# Reading a Helical Face of Adenylyl-Sulfate Kinase

One arginine stands out on this surface: it is the only positively charged side chain in a patch otherwise made of small, greasy, hydroxyl-bearing and acidic residues. The target is adenylyl-sulfate kinase from Actinotalea, possibly one domain of it. The enzyme adds a phosphate to adenylyl sulfate during sulfate assimilation.

Target sequence: MPSPSSTTQVLLIGGRSGVGKSSAAFALAELWQQEAREHCLVDGDNLSAAYPKPFDDPDGGQLTETNLRALWRTYEAVGYRRVIYVNTVSVLEHAMVTRALGGAVELRAALLTAPDDVVAARLGERETGSALIAHLSRSAMAASRLHHEAAPWVARVPTEQRTPAQVAQELARIALGGEGQR

The binder is a 70-residue minibinder with three helices.

Starting binder sequence: MELSEAMLKIGAQYFYDKAQEYGLPDITLEQAARAFLLVVDAEEKGPFGDDPEQFDRQRDIAIRAVAEDR

Modelled complex:
Amino acid sequence: MPSPSSTTQVLLIGGRSGVGKSSAAFALAELWQQEAREHCLVDGDNLSAAYPKPFDDPDGGQLTETNLRALWRTYEAVGYRRVIYVNTVSVLEHAMVTRALGGAVELRAALLTAPDDVVAARLGERETGSALIAHLSRSAMAASRLHHEAAPWVARVPTEQRTPAQVAQELARIALGGEGQR
Amino acid sequence: MELSEAMLKIGAQYFYDKAQEYGLPDITLEQAARAFLLVVDAEEKGPFGDDPEQFDRQRDIAIRAVAEDR
């Protein structure tokens, strides 16, 4: 069982659709399992995956925070103190995550990046035509927002020409005290 | 509008090809880029969601608009 700690360690993994966030997060979790390092993996998209969205919460942000708080209390009670939190805009959500977890939190963040043409190739493996272009356009707009709004302390991690395992090695360094701390 | 040059080229090429494929008015790649940006701007200001038919309708409207502006 994980040892108790007074400080919760959080790694936020963010990035546009098609950048490989989920694959990188799973690879990091696998790496830490191989190292016998306790952790939880939370996909933020699943915390508000409900239809319709509540009338007073059209973006699902209130659902996300409420559900994260409840979920974390379960993990915390068992003794887990390390969280991988994945969401497109997670690197902009550090205040919400800190509120939800409560207590003392050491938070680090990594923004995964990739050029538009790399993302287009990745998304194009499953989508074509208008669906692909619409999806790629939304993905590009998210990348632009993340580029401009992510604070300087958020680590930038390019994913082009890298395997998920290679990206996970860099994410592990960030989580353990490299760049991206605040 | 803060799309990269690479994204603009991808979108423009798609609009250019569809104009030809569907028998819409001839447009240049520069006009195709303008049409693509019109659709992206409309999507940013209002939700298309994941509705490909709405995207297609706006694409065709934008292609016709930029062709007339020539």

That arginine is R138 of the target. Around it lie I133, A134, L136, A140 and M141 (greasy or small), S130, S137 and S144 (hydroxyls), and D116 and D117 (acids). Every structure and every verdict below is computed, not measured in a laboratory. Each mutant is compared with the reference, the best design so far, and replaces it only if it is predicted to be better. The starting binder, the first reference, has no placement on the target that the model trusts.

## F36→Y / D56→E

Binder residue 36 lies in helix 2 and residue 56 in helix 3. One edit adds a hydroxyl to an aromatic ring; the other lengthens an acidic side chain. What happens to predicted binding?

Prediction: the effect is positive, and both edits carry forward. The starting binder offers no reliable contacts for comparison. In the mutant, Y36 hydrogen-bonds to target S137, while E56 hydrogen-bonds to S130 and packs against it. Polar side chains plausibly suit these serines, though the pair cannot show which edit matters more.

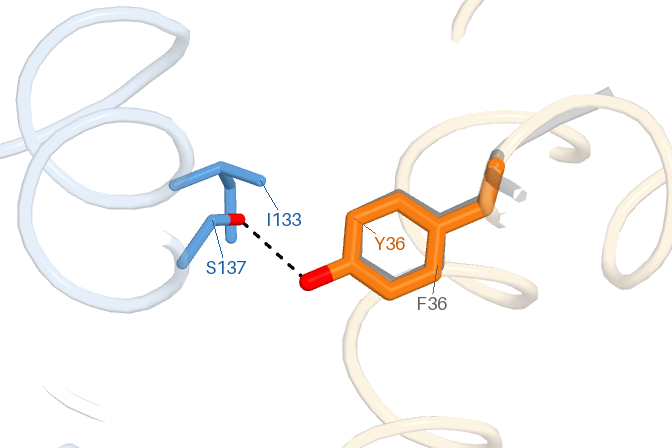
Close-up of F36→Y, old side chain gray and new one orange, with target residues I133 and S137 in blue. The close-ups each come from a single predicted structure, whose polar contacts are dashed; some don't hold up in repeat predictions, and the text doesn't count them.

## M7→L / G49→K / F55→P

M7 sits in helix 1 against target D116, L136 and A140. G49, in the loop before helix 3, makes a backbone hydrogen bond to R138. F55, in helix 3, packs on I133 and A134. Can the binder absorb all three edits?

Prediction: the combination is computed to be highly unfavorable, so the reference stands. No trustworthy placement remains, and the contacts of all three positions go with it. Proline, which tends to disrupt helices, is a likely contributor at 55, but the edits are not separated here.

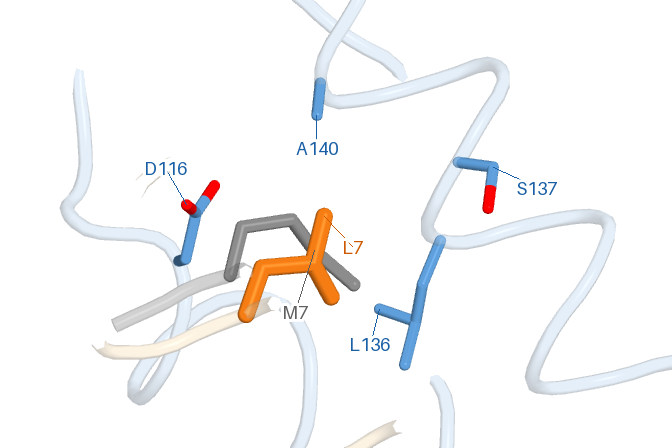
Close-up of M7→L, with target residues D116, L136, S137 and A140.

## I10→E

I10 is a helix 1 residue that rests on target L136. What does a glutamate do in its place?

Prediction: the effect is strongly negative, and I10 stays. This is a single edit, so the loss belongs to it. The reference's contact with L136 has no dependable counterpart in the mutant, whose placement is uncertain. The likely reason is charge: glutamate is a poor partner for a greasy leucine.

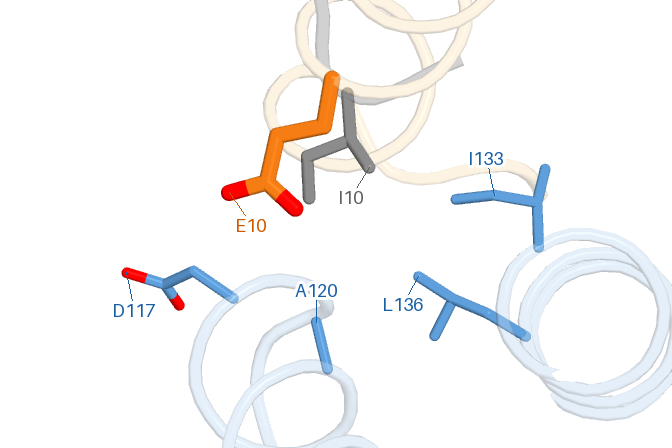
Close-up of I10→E, the mutant laid onto the earlier design's pose, with target residues D117, A120, I133 and L136.

## K18→A / L37→Q / Q54→E

These positions fall in helices 1, 2 and 3 respectively, and none has a steady contact with the target. Does changing them matter?

Prediction: the mutant is computed to be much more favorable, and all three edits join the reference. The new side chains do not touch the target steadily either. Changes appear elsewhere: M1 now packs on A140 and Y14 on G129, while E2 loses a hydrogen bond to H148 and Y14 loses one to S130. These mixed shifts do not clearly explain so large a gain, and no single edit can be credited.

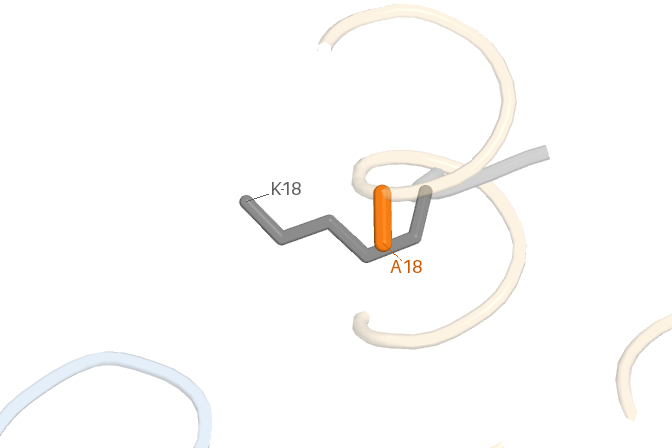
Close-up of K18→A, with no target residue close enough to be drawn.

## E44→L / G49→D / F55→I

E44, in helix 2, packs on target M141. G49 lies loosely near R138, and F55 packs on S130, I133 and A134. How does the mutant compare?

Prediction: strongly negative, so none of the edits is kept. L44 still packs on M141, but D49 has no steady contact, even with a positive charge nearby. I55 keeps S130 and loses I133 and A134; unedited I10 also loses L136. Isoleucine is smaller than phenylalanine and has no ring, which may explain the thinner contact at 55. The share of each edit remains unknown.

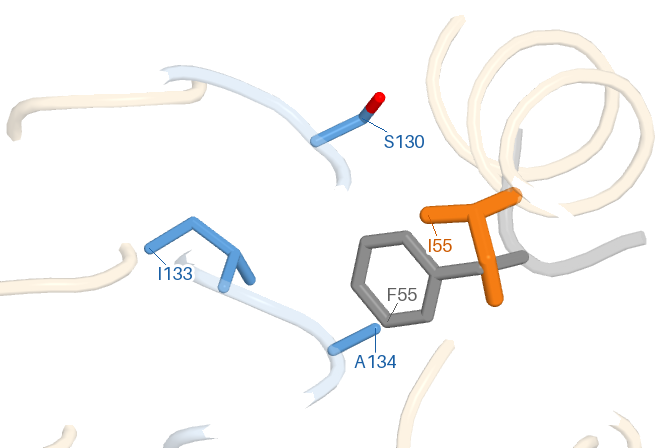
Close-up of F55→I, with target residues S130, I133 and A134.

## M7→E / E43→D / F55→Y

In the reference, M7 packs on D116, L136 and A140, E43 of helix 2 packs on M141, and F55 covers S130, I133 and A134. What follows from adding a charge, shortening an acid and adding a hydroxyl?

Prediction: this trio is computed to be very unfavorable, and the reference is unchanged. The model finds no placement it trusts, so none of those contacts can be counted on. A negative charge at 7, close to the acidic D116 and the greasy L136, is a plausible problem, though the other two edits may share the blame.

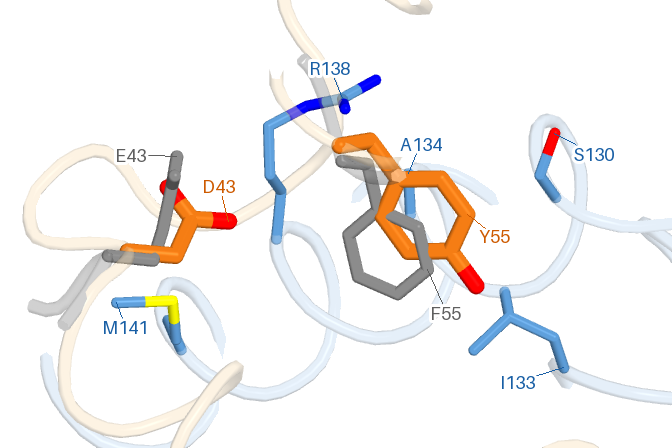
Close-up of F55→Y and E43→D, the mutant laid onto the earlier design's pose, with target residues S130, I133, A134, R138 and M141.

## F55→Y

Here the helix 3 edit stands alone: the ring stays and gains a hydroxyl. Is the target indifferent?

Prediction: the effect is negative, plainly but not drastically, and F55 is retained. Y55 still packs on I133 and A134 but no longer on S130. The added polarity may sit poorly in a mostly greasy contact. Because this loss is smaller than that of the trio above, the edits at 7 and 43 probably add to the damage there.

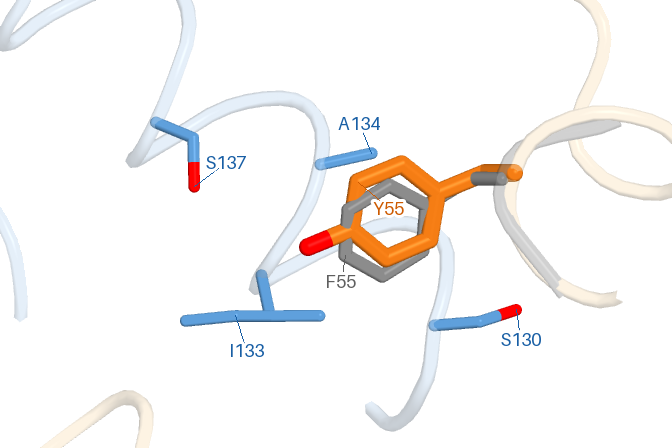
Close-up of F55→Y, with target residues S130, I133, A134 and S137.

## S4→R / Y14→D / V40→T

S4, in the loop before helix 1, hydrogen-bonds to target D116. Y14, in helix 1, packs on G129, S130 and I133. V40, in helix 2, lies loosely against S137 and M141. What happens when all three change?

Prediction: computed to be highly unfavorable; the reference keeps its S, Y and V. The mutant has no dependable placement. Replacing a broad aromatic ring with a small charged group at 14 probably removes useful packing. Arginine at 4 carries a charge opposite to that of D116, yet it does not rescue the combination.

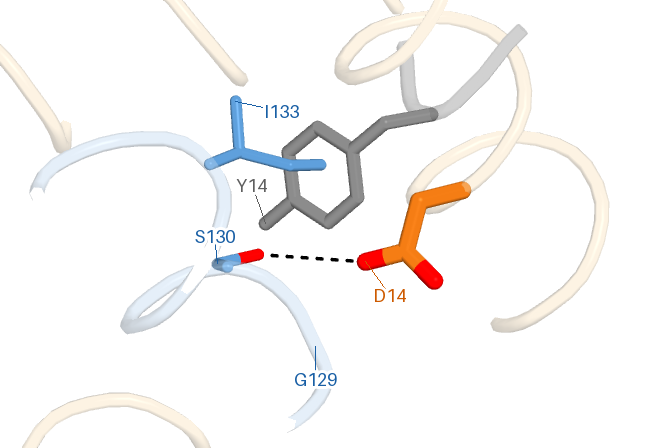
Close-up of Y14→D, with target residues G129, S130 and I133.

## E43→Q / E44→Q / F55→M

The two neighboring glutamates of helix 2 both pack on M141, and F55 packs on S130, I133 and A134. Do neutral glutamines and a flexible methionine serve as well?

Prediction: the effect is strongly negative, and the edits are dropped. No placement is reliable enough to show contacts at any of the three positions. Methionine is greasy but lacks an aromatic ring, which may cost packing at 55. The glutamines could matter too, since nothing here isolates them.

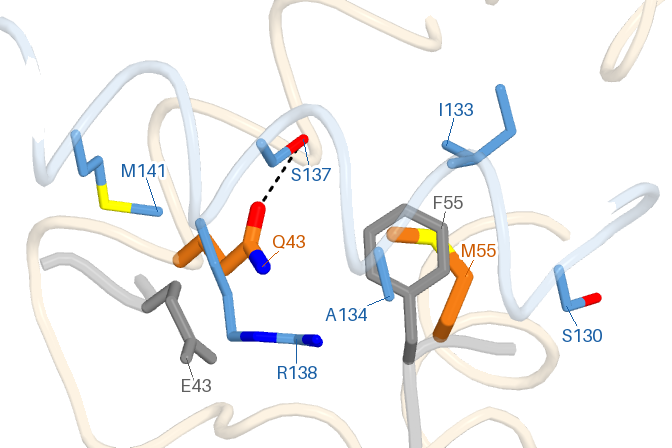
Close-up of F55→M and E43→Q, with target residues S130, I133, A134, S137, R138 and M141.

## S4→A / Y14→V / P52→G

S4 hydrogen-bonds to D116, Y14 packs on G129, S130 and I133, and P52, in helix 3, only grazes S130. Does the binder stay where it was?

Prediction: it does not, and the change is computed to be very unfavorable. The reference remains. The mutant settles in a different pose: A4 has no steady contact, V14 lies loosely near target Q34 and A36, and G52 near Q169 and R173. Losing the serine hydroxyl and the tyrosine ring together may weaken the hold on the original site.

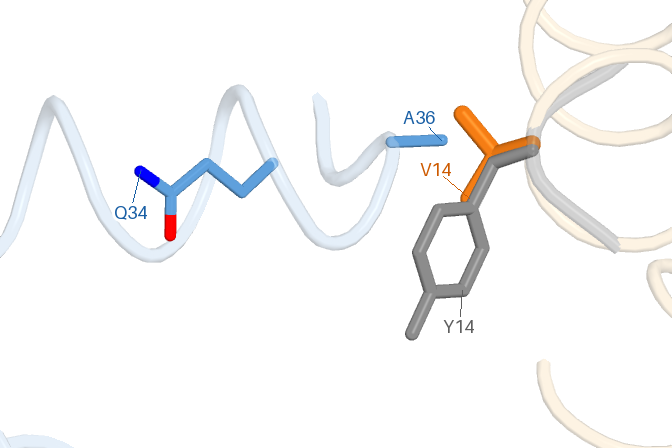
Close-up of Y14→V, the old binder laid onto the new pose, with target residues Q34 and A36.

## P52→N

Position 52 is edited alone, from a proline that grazes S130 to a polar asparagine. Which does the site prefer?

Prediction: the effect is positive, and N52 enters the reference. The asparagine hydrogen-bonds to target S130 and packs on it. An amide side chain can form a hydrogen bond that proline's side chain cannot, which is a reasonable account of the gain.

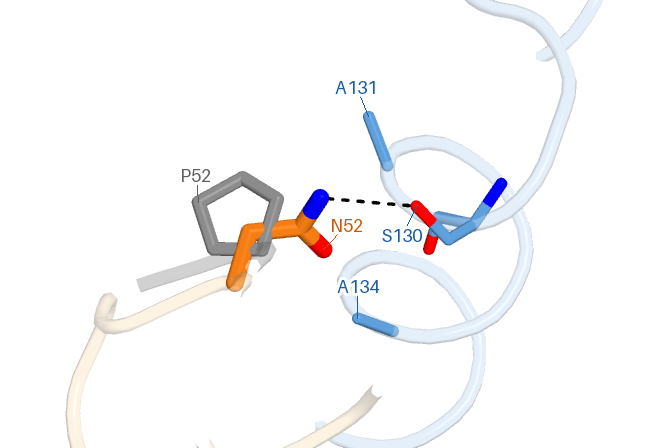
Close-up of P52→N, with target residues S130, A131 and A134.

## S4→Y

S4 hydrogen-bonds to D116 from the loop before helix 1. Tyrosine also carries a hydroxyl, but on a much larger side chain. Is the hydroxyl enough?

Prediction: strongly negative, and S4 stays. The mutant has no trustworthy placement, so the bond to D116 cannot be counted on. With a hydroxyl present in both residues, tyrosine's bulk is the likelier difficulty.

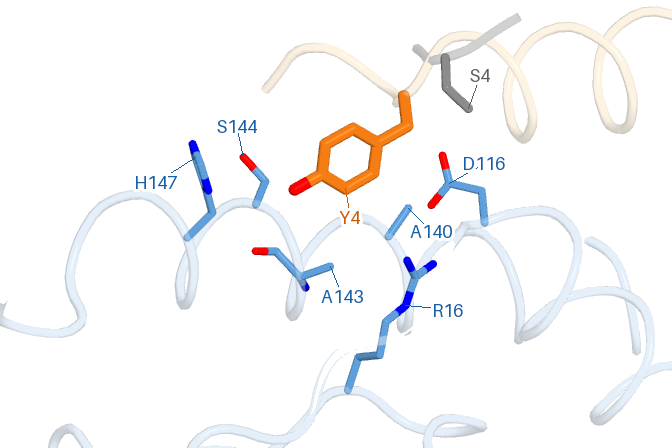
Close-up of S4→Y, with target residues R16, D116, A140, A143, S144 and H147.

## G49→E / N52→E

G49 sits loosely near R138, and N52 bonds to S130 and packs on it. Both become glutamate. Does extra negative charge help near the arginine?

Prediction: the pair is computed to be unfavorable, so both positions revert. E49 makes no steady contact, with R138 or anything else. E52 keeps the hydrogen bond and packing at S130 and adds packing on A131. These contacts do not explain the decline, and the two edits are not tested apart.

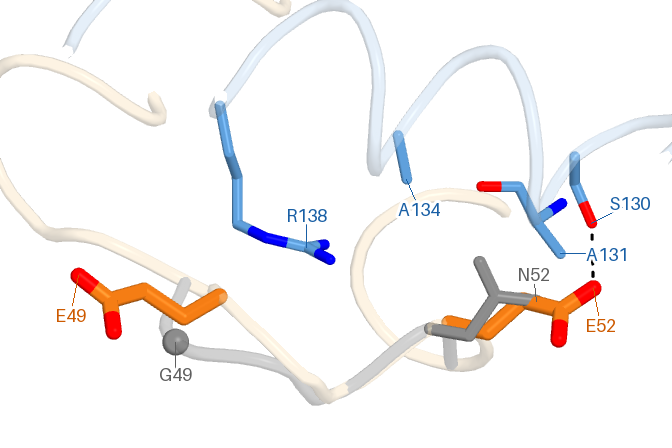
Close-up of N52→E and G49→E, with target residues S130, A131, A134 and R138.

## V40→L / E43→S

V40 and E43, both in helix 2, pack on target M141. One side chain grows and the other shrinks. What is the net result?

Prediction: a strongly negative effect; V40 and E43 are kept. Both new residues touch M141 only loosely. M1 also loses A140, and Y36 loses I133. Two bonds appear, one from the backbone of G49 to R138 and one from N52 to the backbone of A131, but they do not make up for the losses. Serine's shorter reach may explain the weaker contact at 43.

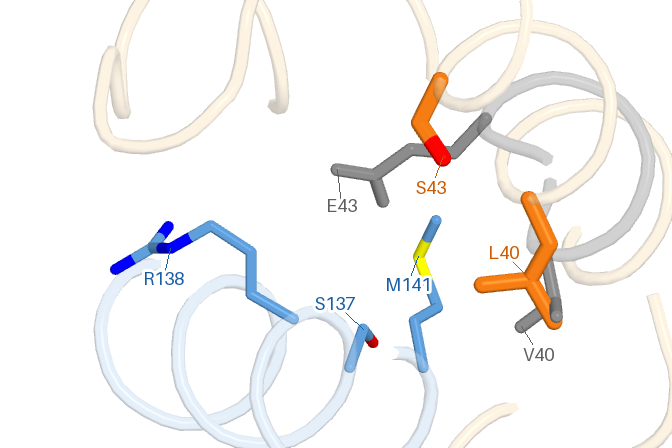
Close-up of E43→S and V40→L, with target residues S137, R138 and M141.

## N52→A

The asparagine at 52 gives way to alanine, which is small and nonpolar. Does the site notice?

Prediction: yes, the effect is negative, and N52 stays. A52 only brushes S130, without the hydrogen bond or the packing. Alanine's side chain cannot hydrogen-bond, which fits the decline.

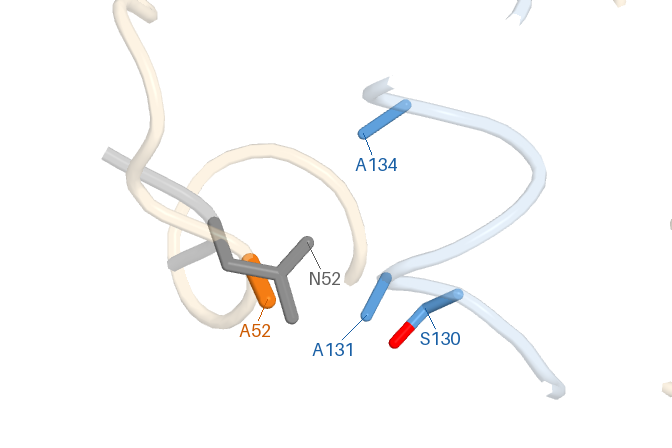
Close-up of N52→A, with target residues S130, A131 and A134.

## F55→W

Position 55 now receives a larger aromatic ring system. Is there room for it?

Prediction: the effect is neutral, so the reference keeps F55. W55 packs on the same three target residues, S130, I133 and A134. Elsewhere, D50 loses its salt bridge with R138 and N52 loses its packing on S130. A large, mostly greasy aromatic seems to suit this spot, perhaps offsetting those losses.

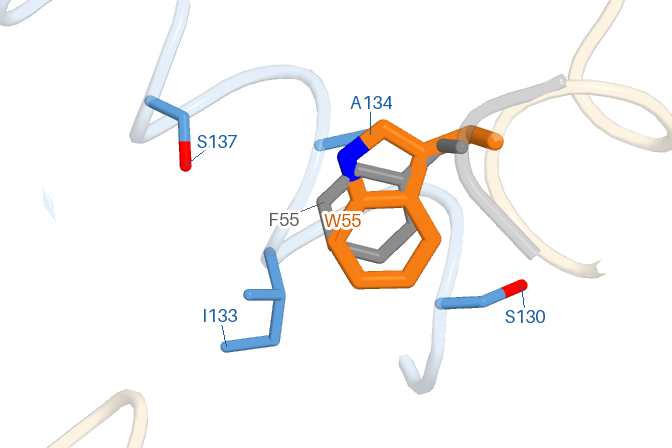
Close-up of F55→W, with target residues S130, I133, A134 and S137.

## I10→V / E43→R / E56→M

I10 packs on L136, E43 packs on M141, and E56 hydrogen-bonds to S130 and packs on it. The edits trim one greasy residue, reverse a charge and remove another. How does the mutant fare?

Prediction: computed to be highly unfavorable, and the reference survives intact. No reliable placement remains to preserve any of these contacts. Methionine lacks the charged, hydrogen-bonding group of E56, a plausible loss beside S130, but the three effects cannot be separated.

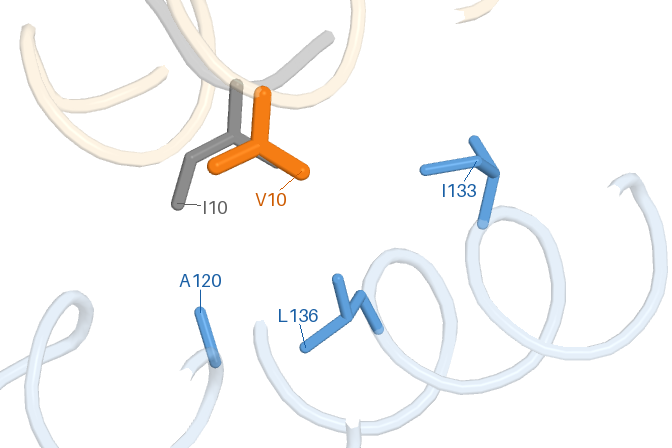
Close-up of I10→V, with target residues A120, I133 and L136.

## The design that remains

The overall best is the P52→N mutant, which also carries F36→Y, D56→E, K18→A, L37→Q and Q54→E. It is predicted to be far better than the starting binder, with a confidently modelled interface.

Final binder sequence: MELSEAMLKIGAQYFYDAAQEYGLPDITLEQAARAYQLVVDAEEKGPFGDDNEEFERQRDIAIRAVAEDR

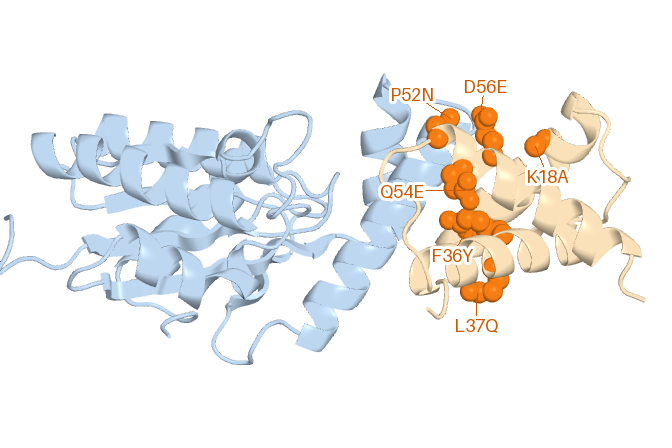
The whole final complex, target pale blue and binder pale orange, with the side chains that differ from the start as orange spheres.

## What this target wants from a binder

The predictions favor a large, mostly greasy aromatic at binder position 55, over target S130, I133 and A134. Phenylalanine and tryptophan rank alike, and tyrosine alone is worse. Isoleucine, methionine and proline appear only in failing combinations.

In helix 1, I10 should stay greasy against L136, since glutamate alone is very costly. M7 and Y14 also carry contacts, with L136 and I133 among their partners, but their replacements are tested only alongside other edits. At position 4, a small serine that bonds to D116 is favored over bulky tyrosine.

Around S130, polar side chains do well: N52 outranks both proline and alanine, and E56 adds another hydrogen bond. Y36 reaches S137 in a similar way. Contact alone is no guarantee, because E52 keeps its bond to S130 in a pair that ranks lower.

Along helix 2, V40, E43 and E44 pack on M141. Every tested change there comes in a losing combination, so leaving them alone is the cautious choice. Near R138, D50 forms a salt bridge, yet the tryptophan mutant loses it without falling in rank, so its value is uncertain. Acids at position 49 gain no steady contact with that arginine.

Finally, positions 18, 37 and 54 are a reminder that residues without steady contacts can still matter: their joint change brings a large predicted gain that the interface does not explain.